Scientist: The residue that stands out at this site is a target phenylalanine on a strand, its backbone hydrogen-bonded to the CDR3 loop of a nanobody. The target is an ImmA/IrrE family metallo-endopeptidase from Eubacterium callanderi.

Its sequence is: MEKYYELLDKAHDQGFRIKEKRCFKSDAEALINRNVIGLSEKLQTQAEKKCALAEELSHFDHNVGNILDMKDTKARQQEYRARKEAIFDMIEPEDLIRAFDHHVSNFFEMAEYLEVTEKFLYEALSVYKQHYGQIMMYEDYMISFDPFYVAQNFNYTPYELNE

The starting nanobody is: QVQLQESGGGLVQAGSSLRLACAATGSILNNYIVGWYRQAPGKQRGMVAIILPNGVTAYADSVKGRFTISRDNAKNTVYLQMNSLKPEDTATYYCHAKEVVGGFVYPGNASYWGQGTQVTVSS

Predicted structure:
């Protein structure tokens, strides 16, 4: 799981300049112009900035051409791919398992643990569900995305449990 | 508070079938993830099958195609149909219920285990 400053370093390595606290006319959280990525002044936390920046970088990777209209089916598909890539880059299945094992008590604490917004986390679980189905098998774990749940798959260990 | 009681275990020959039942008292299981787990001597307790509140199921690879989990809400009971039993299925089988709250299951949510029922499969 990357920190915001690590994502800034990645953006810098790709040739971008990041400018924070931009006042936009729209409700956009981030905008890109040539090599400059502007982050909205409405983004108040590191988690919000991280999520917005990750989405913009994924848009660039998948979206070299112009997106002229969000009603365009091709443009909407490119936007979905970028969001999906950002989610998979920022939240791995191992992160979901660790959050569960950390004893988070609600959705807010899970988002806080993962250092993402609640909106981003909700979308992430939805994207995982769409991609893998309601249940994913990962190593020796079963992960359910709705409801969110983690159970250890049946596996052999060399140690006996006293229960 | 939920109490779980397993039944249906026993000693059978390889290739046989058994049906385990997990009957609940104290609360209705319709808002619970219910699962069967098993533990053989010298091994860690592991998932065999689970059933979500909406009826979606998952199985450990070792039992797929042979075991079927199902729920009867009217009887407040979850079943594990075990077909084509093998000696490696020998274990104590436990029923587990974990409460779902607000579409999430957190470690602190209510969790209940049954006492277990023994399944022994001879060659």
């Amino acid at each position: 799981m990357e920190k915001y400053y690590e994502l800034l370093d990645k953006a810098h390595d790709q040739g971008f300049r990041i400018k924070e606290k931009r006042c936009f006319k729209s409700d956009a959280e981030a905008l890109i112009n040539r090599n400059v990525i502007g982050l909205s002044e409405k983004l108040q936390t590191q988690a919000e900035k991280k999520c917005a920046l990750a989405e913009e970088l994924s848009h660039f990777d998948h979206n070299v051409g112009n997106i002229l209209d969000m009603k365009d089916t091709k443009a909407r598909q490119q936007e979905y791919r970028a969001r999906k890539e950002a989610i998979f880059d920022m939240i791995e299945p191992e992160d979901l398992i660790r959050a569960f094992d950390h004893h988070v008590s609600n959705f807010f604490e899970m988002a806080e643990y993962l250092e993402v917004t609640e909106k981003f986390l909700y979308e992430a679980l939805s994207v995982y569900k769409q991609h893998y189905g309601q249940i994913m098998m990962y190593e020796d774990y079963m992960i359910s995305f709705d409801p969110f749940y983690v159970a250890q798959n049946f596996n052999y260990t060399p140690y006996e449990l006293n229960e | 508070q939920v109490q779980l009681q397993e039944s249906g275990g026993g000693l059978v020959q390889a290739g046989s079938s058994l049906r385990l039942a997990c009957a609940a008292t104290g609360s209705i299981l319709n808002n619970y993830i219910v699962g069967w787990y098993r533990q053989a001597p010298g091994k860690q307790r592991g998932m065999v099958a689970i059933i979500l509140p909406n009826g979606v199921t998952a199985y450990a690879d070792s039992v797929k195609g042979r075991f079927t989990i199902s729920r009867d809400n009217a009887k407040n009971t979850v079943y594990l149909q075990m077909n084509s039993l093998k000696p490696e299925d020998t274990a104590t089988y436990y029923c587990h219920a974990k409460e779902v709250v607000g579409g999430f299951v957190y470690p602190g949510n209510a969790s209940y285990w049954g006492q277990g029922t023994q399944v022994t499969v001879s060659s």

Colleague: That residue is Phe148, numbering each chain sequentially and without an antibody scheme. Every structure and outcome here is a computed prediction, untested by experiment.

Scientist: The first candidate carries Ile33Phe in CDR1, Val56Glu in CDR2 and Phe104Leu in CDR3. How does it fare?

Colleague: It is predicted to bind worse, so the start remains the working design. Originally, Ile33 rests against the target's Pro147 and Tyr149, Val56 against its Gln134, and Phe104 against its Phe107, Leu125 and Phe148. The candidate has no reliable placement. Losing a ring from that hydrophobic cluster could be costly, but no swap is isolated.

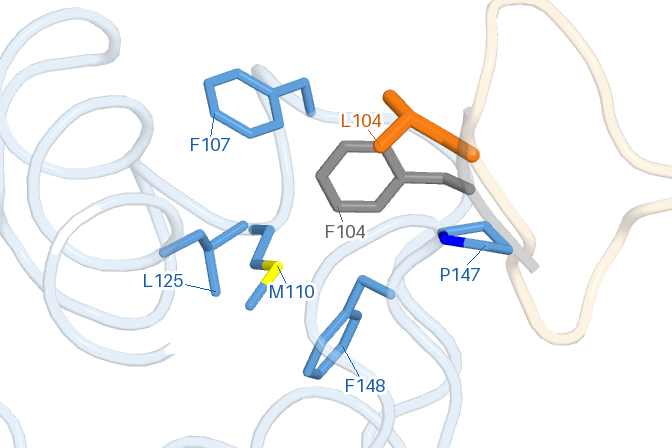
Phe104Leu near target Phe107, Leu125 and Phe148, with the old side chain gray, the new one orange and target residues blue. Throughout, dashed lines are the polar contacts of just the one model drawn; the text counts only contacts that most of the models share.

Scientist: What about Ile33Val with Tyr106Leu in CDR3?

Colleague: Predicted affinity increases, and this becomes the working design. Val33 keeps the target's Tyr149 but lets go of Pro147. Like the tyrosine, Leu106 lies along target Val104, Ser105 and Asn106; it gives up a hydrogen bond to the Phe107 backbone and reaches Phe148. The binder's Phe104 adds target Met110. Smaller side chains may let the loops settle better, though either swap could be responsible.

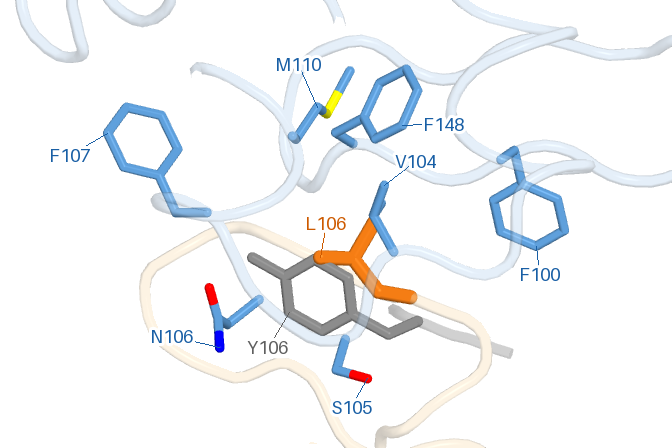
Tyr106Leu with target Val104, Ser105, Asn106, Phe107 and Phe148.

Scientist: And Leu52Met and Tyr59Ile in CDR2, plus Gly103Leu and Val105Leu in CDR3?

Colleague: That candidate is predicted to bind far worse and is dropped. In the working design, Leu52 meets target Gln134 and Ile135, Tyr59 grazes Met137, and Gly103 and Val105 both hydrogen-bond to Phe148, backbone to backbone. No dependable arrangement emerges after the swaps. Glycine's flexibility and valine's preference for strands may support that pairing, but the cause is unresolved.

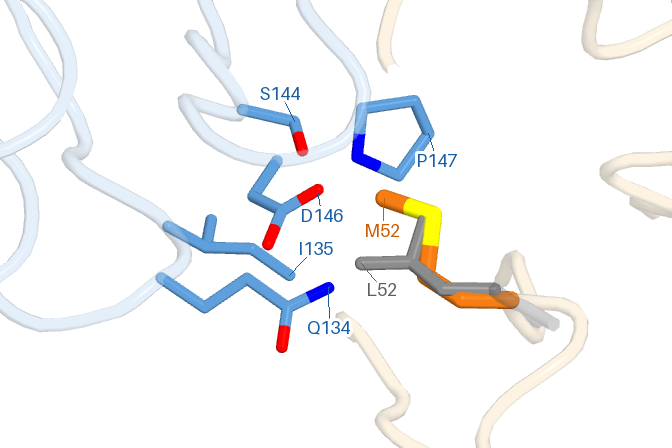
Leu52Met near target Gln134, Ile135 and Pro147.

Scientist: What does Leu106Gln do alone?

Colleague: It is predicted to bind better, and it is carried forward. Where leucine touches target Val104, Ser105, Asn106 and Phe148, glutamine keeps only Ser105. The binder's Phe104 now takes up Val104, Ser105 and Asn106 while leaving Leu125, and its Pro107 loses target Phe100. My inference is that the flexible, polar glutamine makes room for Phe104, which uses that surface better.

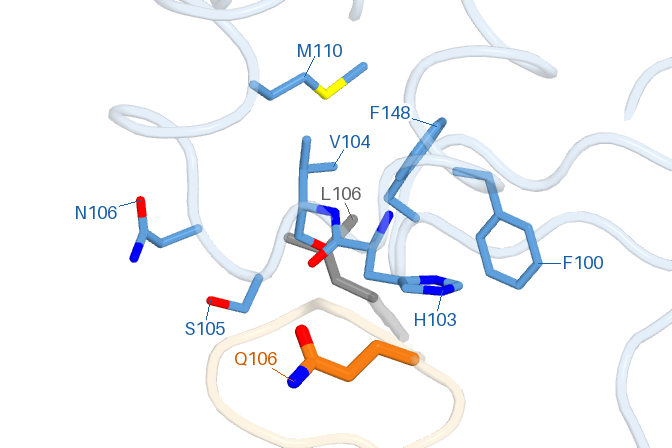
Leu106Gln beside target Val104, Ser105, Asn106 and Phe148.

Scientist: How about Val56Thr?

Colleague: Predicted affinity is about the same, so valine stays. Both side chains lie against target Gln134 and Ile135. Threonine has nearly valine's shape, and its hydroxyl seems to bring neither benefit nor penalty.

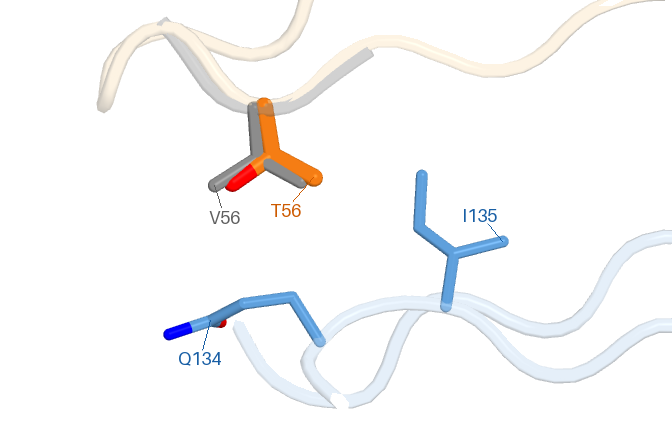
Val56Thr next to target Gln134 and Ile135.

Scientist: Next are Pro53Tyr and Asn54Met in CDR2, with Gly103Gln.

Colleague: Together they are predicted to bind worse, and none is kept. Pro53's contact with target Pro147 and Asn54's hydrogen bond to Gln134 disappear, and neither replacement finds a lasting partner. Gln103 preserves the backbone bond to Phe148 and adds target Phe107, so that bond does not strictly need glycine. The CDR2 losses are a plausible explanation, though not an isolated one.

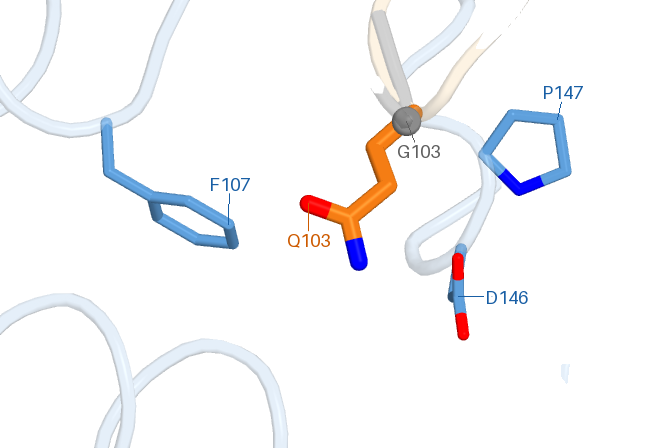
Gly103Gln with target Phe107, Asp146 and Pro147.

Scientist: What happens with Gln106Tyr, restoring the original residue?

Colleague: Predicted affinity decreases, so glutamine stays. Tyrosine spreads from target Ser105 onto Val104 and Asn106 and recovers its bond to the Phe107 backbone, while the binder's Pro107 regains Phe100. But the binder's Phe104 loses Val104, Ser105 and Asn106. The two rings appear to compete for one patch, and an extra hydrogen bond does not make up for it.

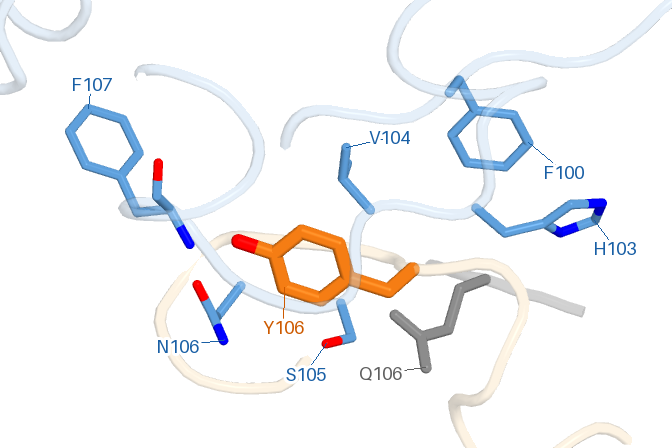
Gln106Tyr against target Val104, Ser105, Asn106 and Phe107.

Scientist: Consider Val33Arg and Tyr59Gln, with Val101Glu and Val105Lys in CDR3.

Colleague: This one is predicted to bind far worse and is set aside. Beforehand, Val33 and Val105 both lean on target Tyr149, while Tyr59 brushes Met137 and Val101 brushes Ser105. Afterwards the nanobody cannot be placed with confidence. Burying long, charged side chains against Tyr149 would probably be expensive, although the other swaps may contribute.

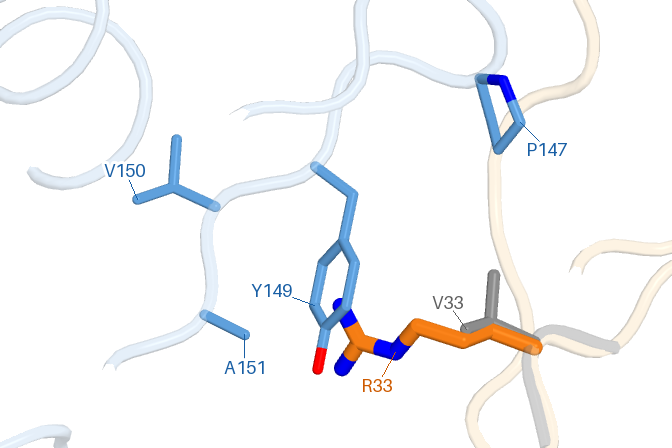
Val33Arg near target Pro147 and Tyr149, with the variant laid onto the earlier design's pose.

Scientist: And Leu52Val, Val56Met and Val105Glu?

Colleague: Predicted affinity decreases sharply, leaving the working design unchanged. Leu52 and Val56 normally share target Ile135, and Val105 pairs with the Phe148 backbone while touching Tyr149. The candidate's position is too uncertain to read new contacts. A carboxylate would be poorly hydrated against that aromatic strand, which makes Glu105 a suspect, but only that.

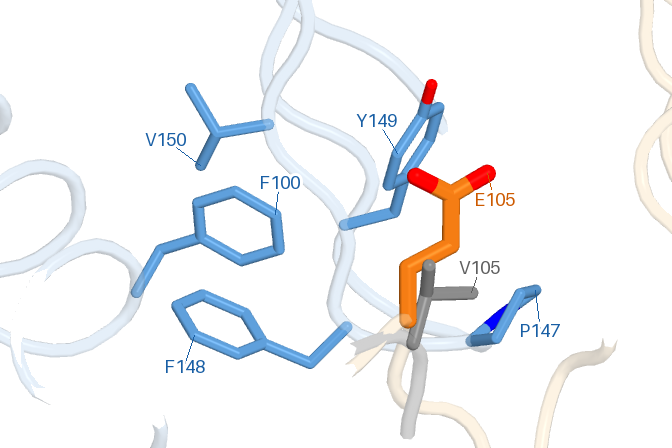
Val105Glu near target Pro147, Phe148 and Tyr149, with the variant laid onto the earlier design's pose.

Scientist: What of Val34Met in CDR1, with Gln106Phe, Asn109Thr and Ala110Gly in CDR3?

Colleague: The combination is predicted to bind far worse and is not kept. Binder positions 34, 109 and 110 make no stable target contact before or after. Phe106 expands from target Ser105 to Val104, Asn106, Phe107, Met110 and Phe148, and the binder's Phe104 again loses Val104, Ser105 and Asn106. That echoes the tyrosine result, though the other swaps could also disturb the loops.

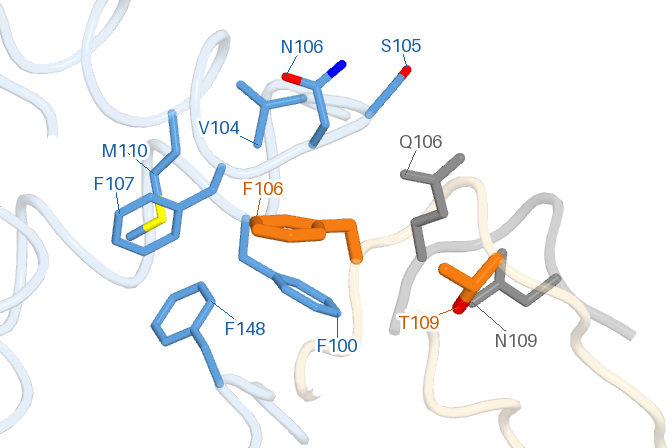
Gln106Phe and Asn109Thr, with target Val104, Ser105, Asn106, Phe107, Met110 and Phe148.

Scientist: What does Val56Glu do by itself?

Colleague: Predicted affinity is essentially unchanged, and valine remains. Glutamate keeps target Gln134 and loses Ile135, so this position seems exposed enough to tolerate a charge. That hints that the first candidate's trouble comes from Ile33Phe or Phe104Leu, although the background differs.

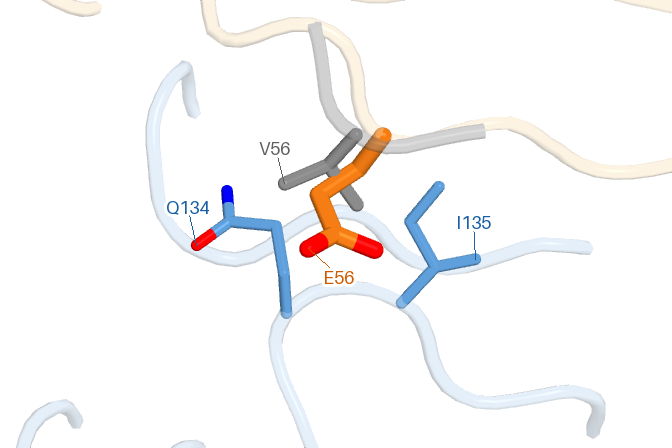
Val56Glu beside target Gln134 and Ile135.

Scientist: Now Ile50Leu, Leu52Asn, Val56Thr and Thr57Ala, all in CDR2?

Colleague: This candidate is predicted to bind better and becomes the working design. The nanobody shifts, and position 50 moves from target Met142 to Tyr149. Asn52 leaves leucine's partner, Ile135, to hydrogen-bond with Ser144 and Tyr149 and nestle against Pro147 and Tyr149. Thr56 keeps Gln134 and Ile135, and position 57 still only skims Ile135. Elsewhere, Ala58 picks up target Met142, and Gln106 reaches Phe100 and His103. A small amide suits serine and tyrosine partners, so Asn52 is an appealing explanation, but the swaps share the credit.

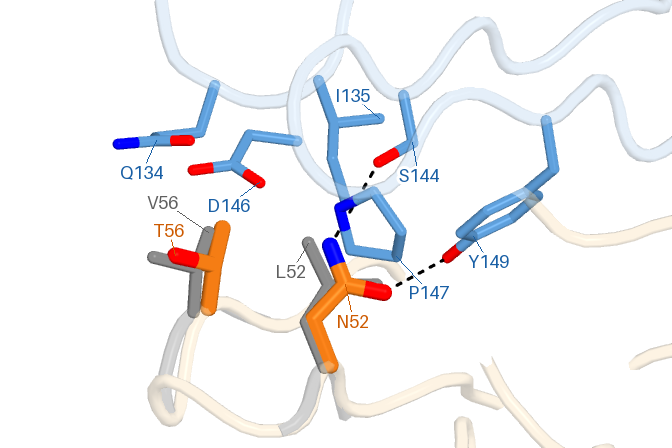
Leu52Asn and Val56Thr with target Gln134, Ile135, Ser144, Pro147 and Tyr149.

Scientist: What follows from Leu50Ile and Gln106Leu, with Ser111Asp in CDR3?

Colleague: Predicted affinity increases, and all three are adopted. Ile50 stays on target Tyr149. Leu106 keeps His103 and Ser105 but gives up Phe100 and Val104, including glutamine's hydrogen bond to the Val104 backbone. Position 111 has no persistent contact either way. Meanwhile, the binder's framework Gln44 meets target Tyr156, Arg45 forms a backbone hydrogen bond with it, and His96 in CDR3 reaches Pro158. The broader interface may account for the gain, but the contacts don't reveal which swap produces it. In this shifted pose leucine leaves Phe104 its patch, which may be why it is acceptable now.

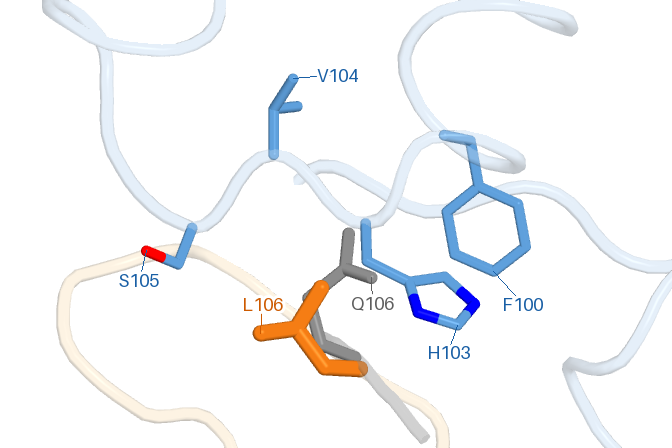
Gln106Leu near target Phe100, His103, Val104 and Ser105.

Scientist: How about Thr56Ile, with Val100Met and Pro107Trp in CDR3?

Colleague: They are predicted to bind far worse, so the working design stands. Ile56 keeps target Ile135 but loses Gln134, Met100 stays on Pro147, and Trp107 keeps His103 but loses Glu160. The nanobody moves: its Phe104 gains target Leu125 and its Leu106 gains Asn106 and Phe148, but framework Tyr37 loses Pro158, and Gln44 and Arg45 lose Tyr156. Extra bulk in CDR3, or the loss of proline's rigidity, may pull the framework away.

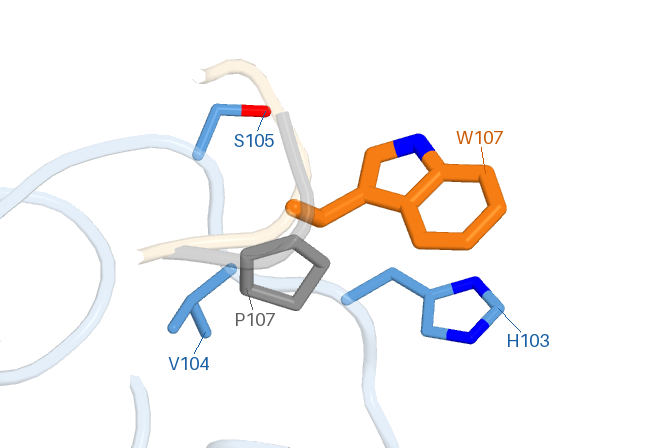
Pro107Trp near target His103, Val104 and Ser105, with the old binder laid onto the new pose.

Scientist: And Gly103Met, Val105Phe and Pro107Phe?

Colleague: There is a large decrease in predicted affinity, and none is carried forward. Both backbone bonds to target Phe148 vanish. Met103 has no steady partner, Phe105 leaves Pro147, Tyr149 and Tyr159 for the target's Phe107, and binder position 107 trades His103 and Glu160 for Phe148. In the shifted pose, Thr56 hydrogen-bonds to target Gln134 and Phe104 reaches Tyr122, but the same framework contacts with Tyr156 and Pro158 are lost. Together, the larger residues seem to push CDR3 out of register.

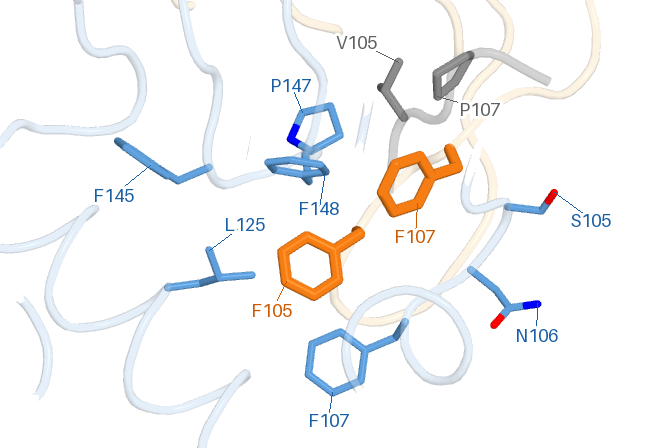
Val105Phe and Pro107Phe with target Phe107, Pro147 and Phe148, the old binder laid onto the new pose.

Scientist: Which design is best overall?

Colleague: The one differing from the start by Ile33Val, Leu52Asn, Val56Thr, Thr57Ala, Tyr106Leu and Ser111Asp. It is predicted to bind far better than the start, with a confidently modelled interface.

Its sequence is: QVQLQESGGGLVQAGSSLRLACAATGSILNNYVVGWYRQAPGKQRGMVAIINPNGTAAYADSVKGRFTISRDNAKNTVYLQMNSLKPEDTATYYCHAKEVVGGFVLPGNADYWGQGTQVTVSS

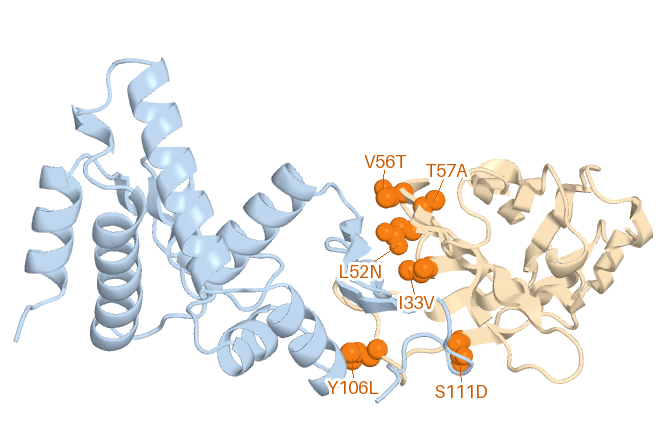
The whole final complex, with the target pale blue, the binder pale orange and side chains that differ from the start as orange spheres.

Scientist: So what does this target want from a binder?

Colleague: The predictions favor a CDR3 that pairs with the target's Phe148 backbone through Gly103 and Val105, with an aromatic Phe104 covering target Val104 to Phe107, Met110 and Phe148. Position 106 does best leaving that ring room, as glutamine or leucine depending on the pose. Around target Pro147 and Tyr149, the favored design uses compact nonpolar residues at 33, 50, 53, 100 and 105, with Asn52 bonding to Ser144 and Tyr149. Binder Tyr37, Gln44, Arg45 and His96 extend the interface to target Tyr156 and Pro158, while position 56 accepts valine, threonine or glutamate.

The predictions disfavor an aromatic ring at binder position 106. On weaker evidence from combined swaps, they also argue against charge or bulk at 33 and 105, and against replacing Pro107 with a large aromatic residue.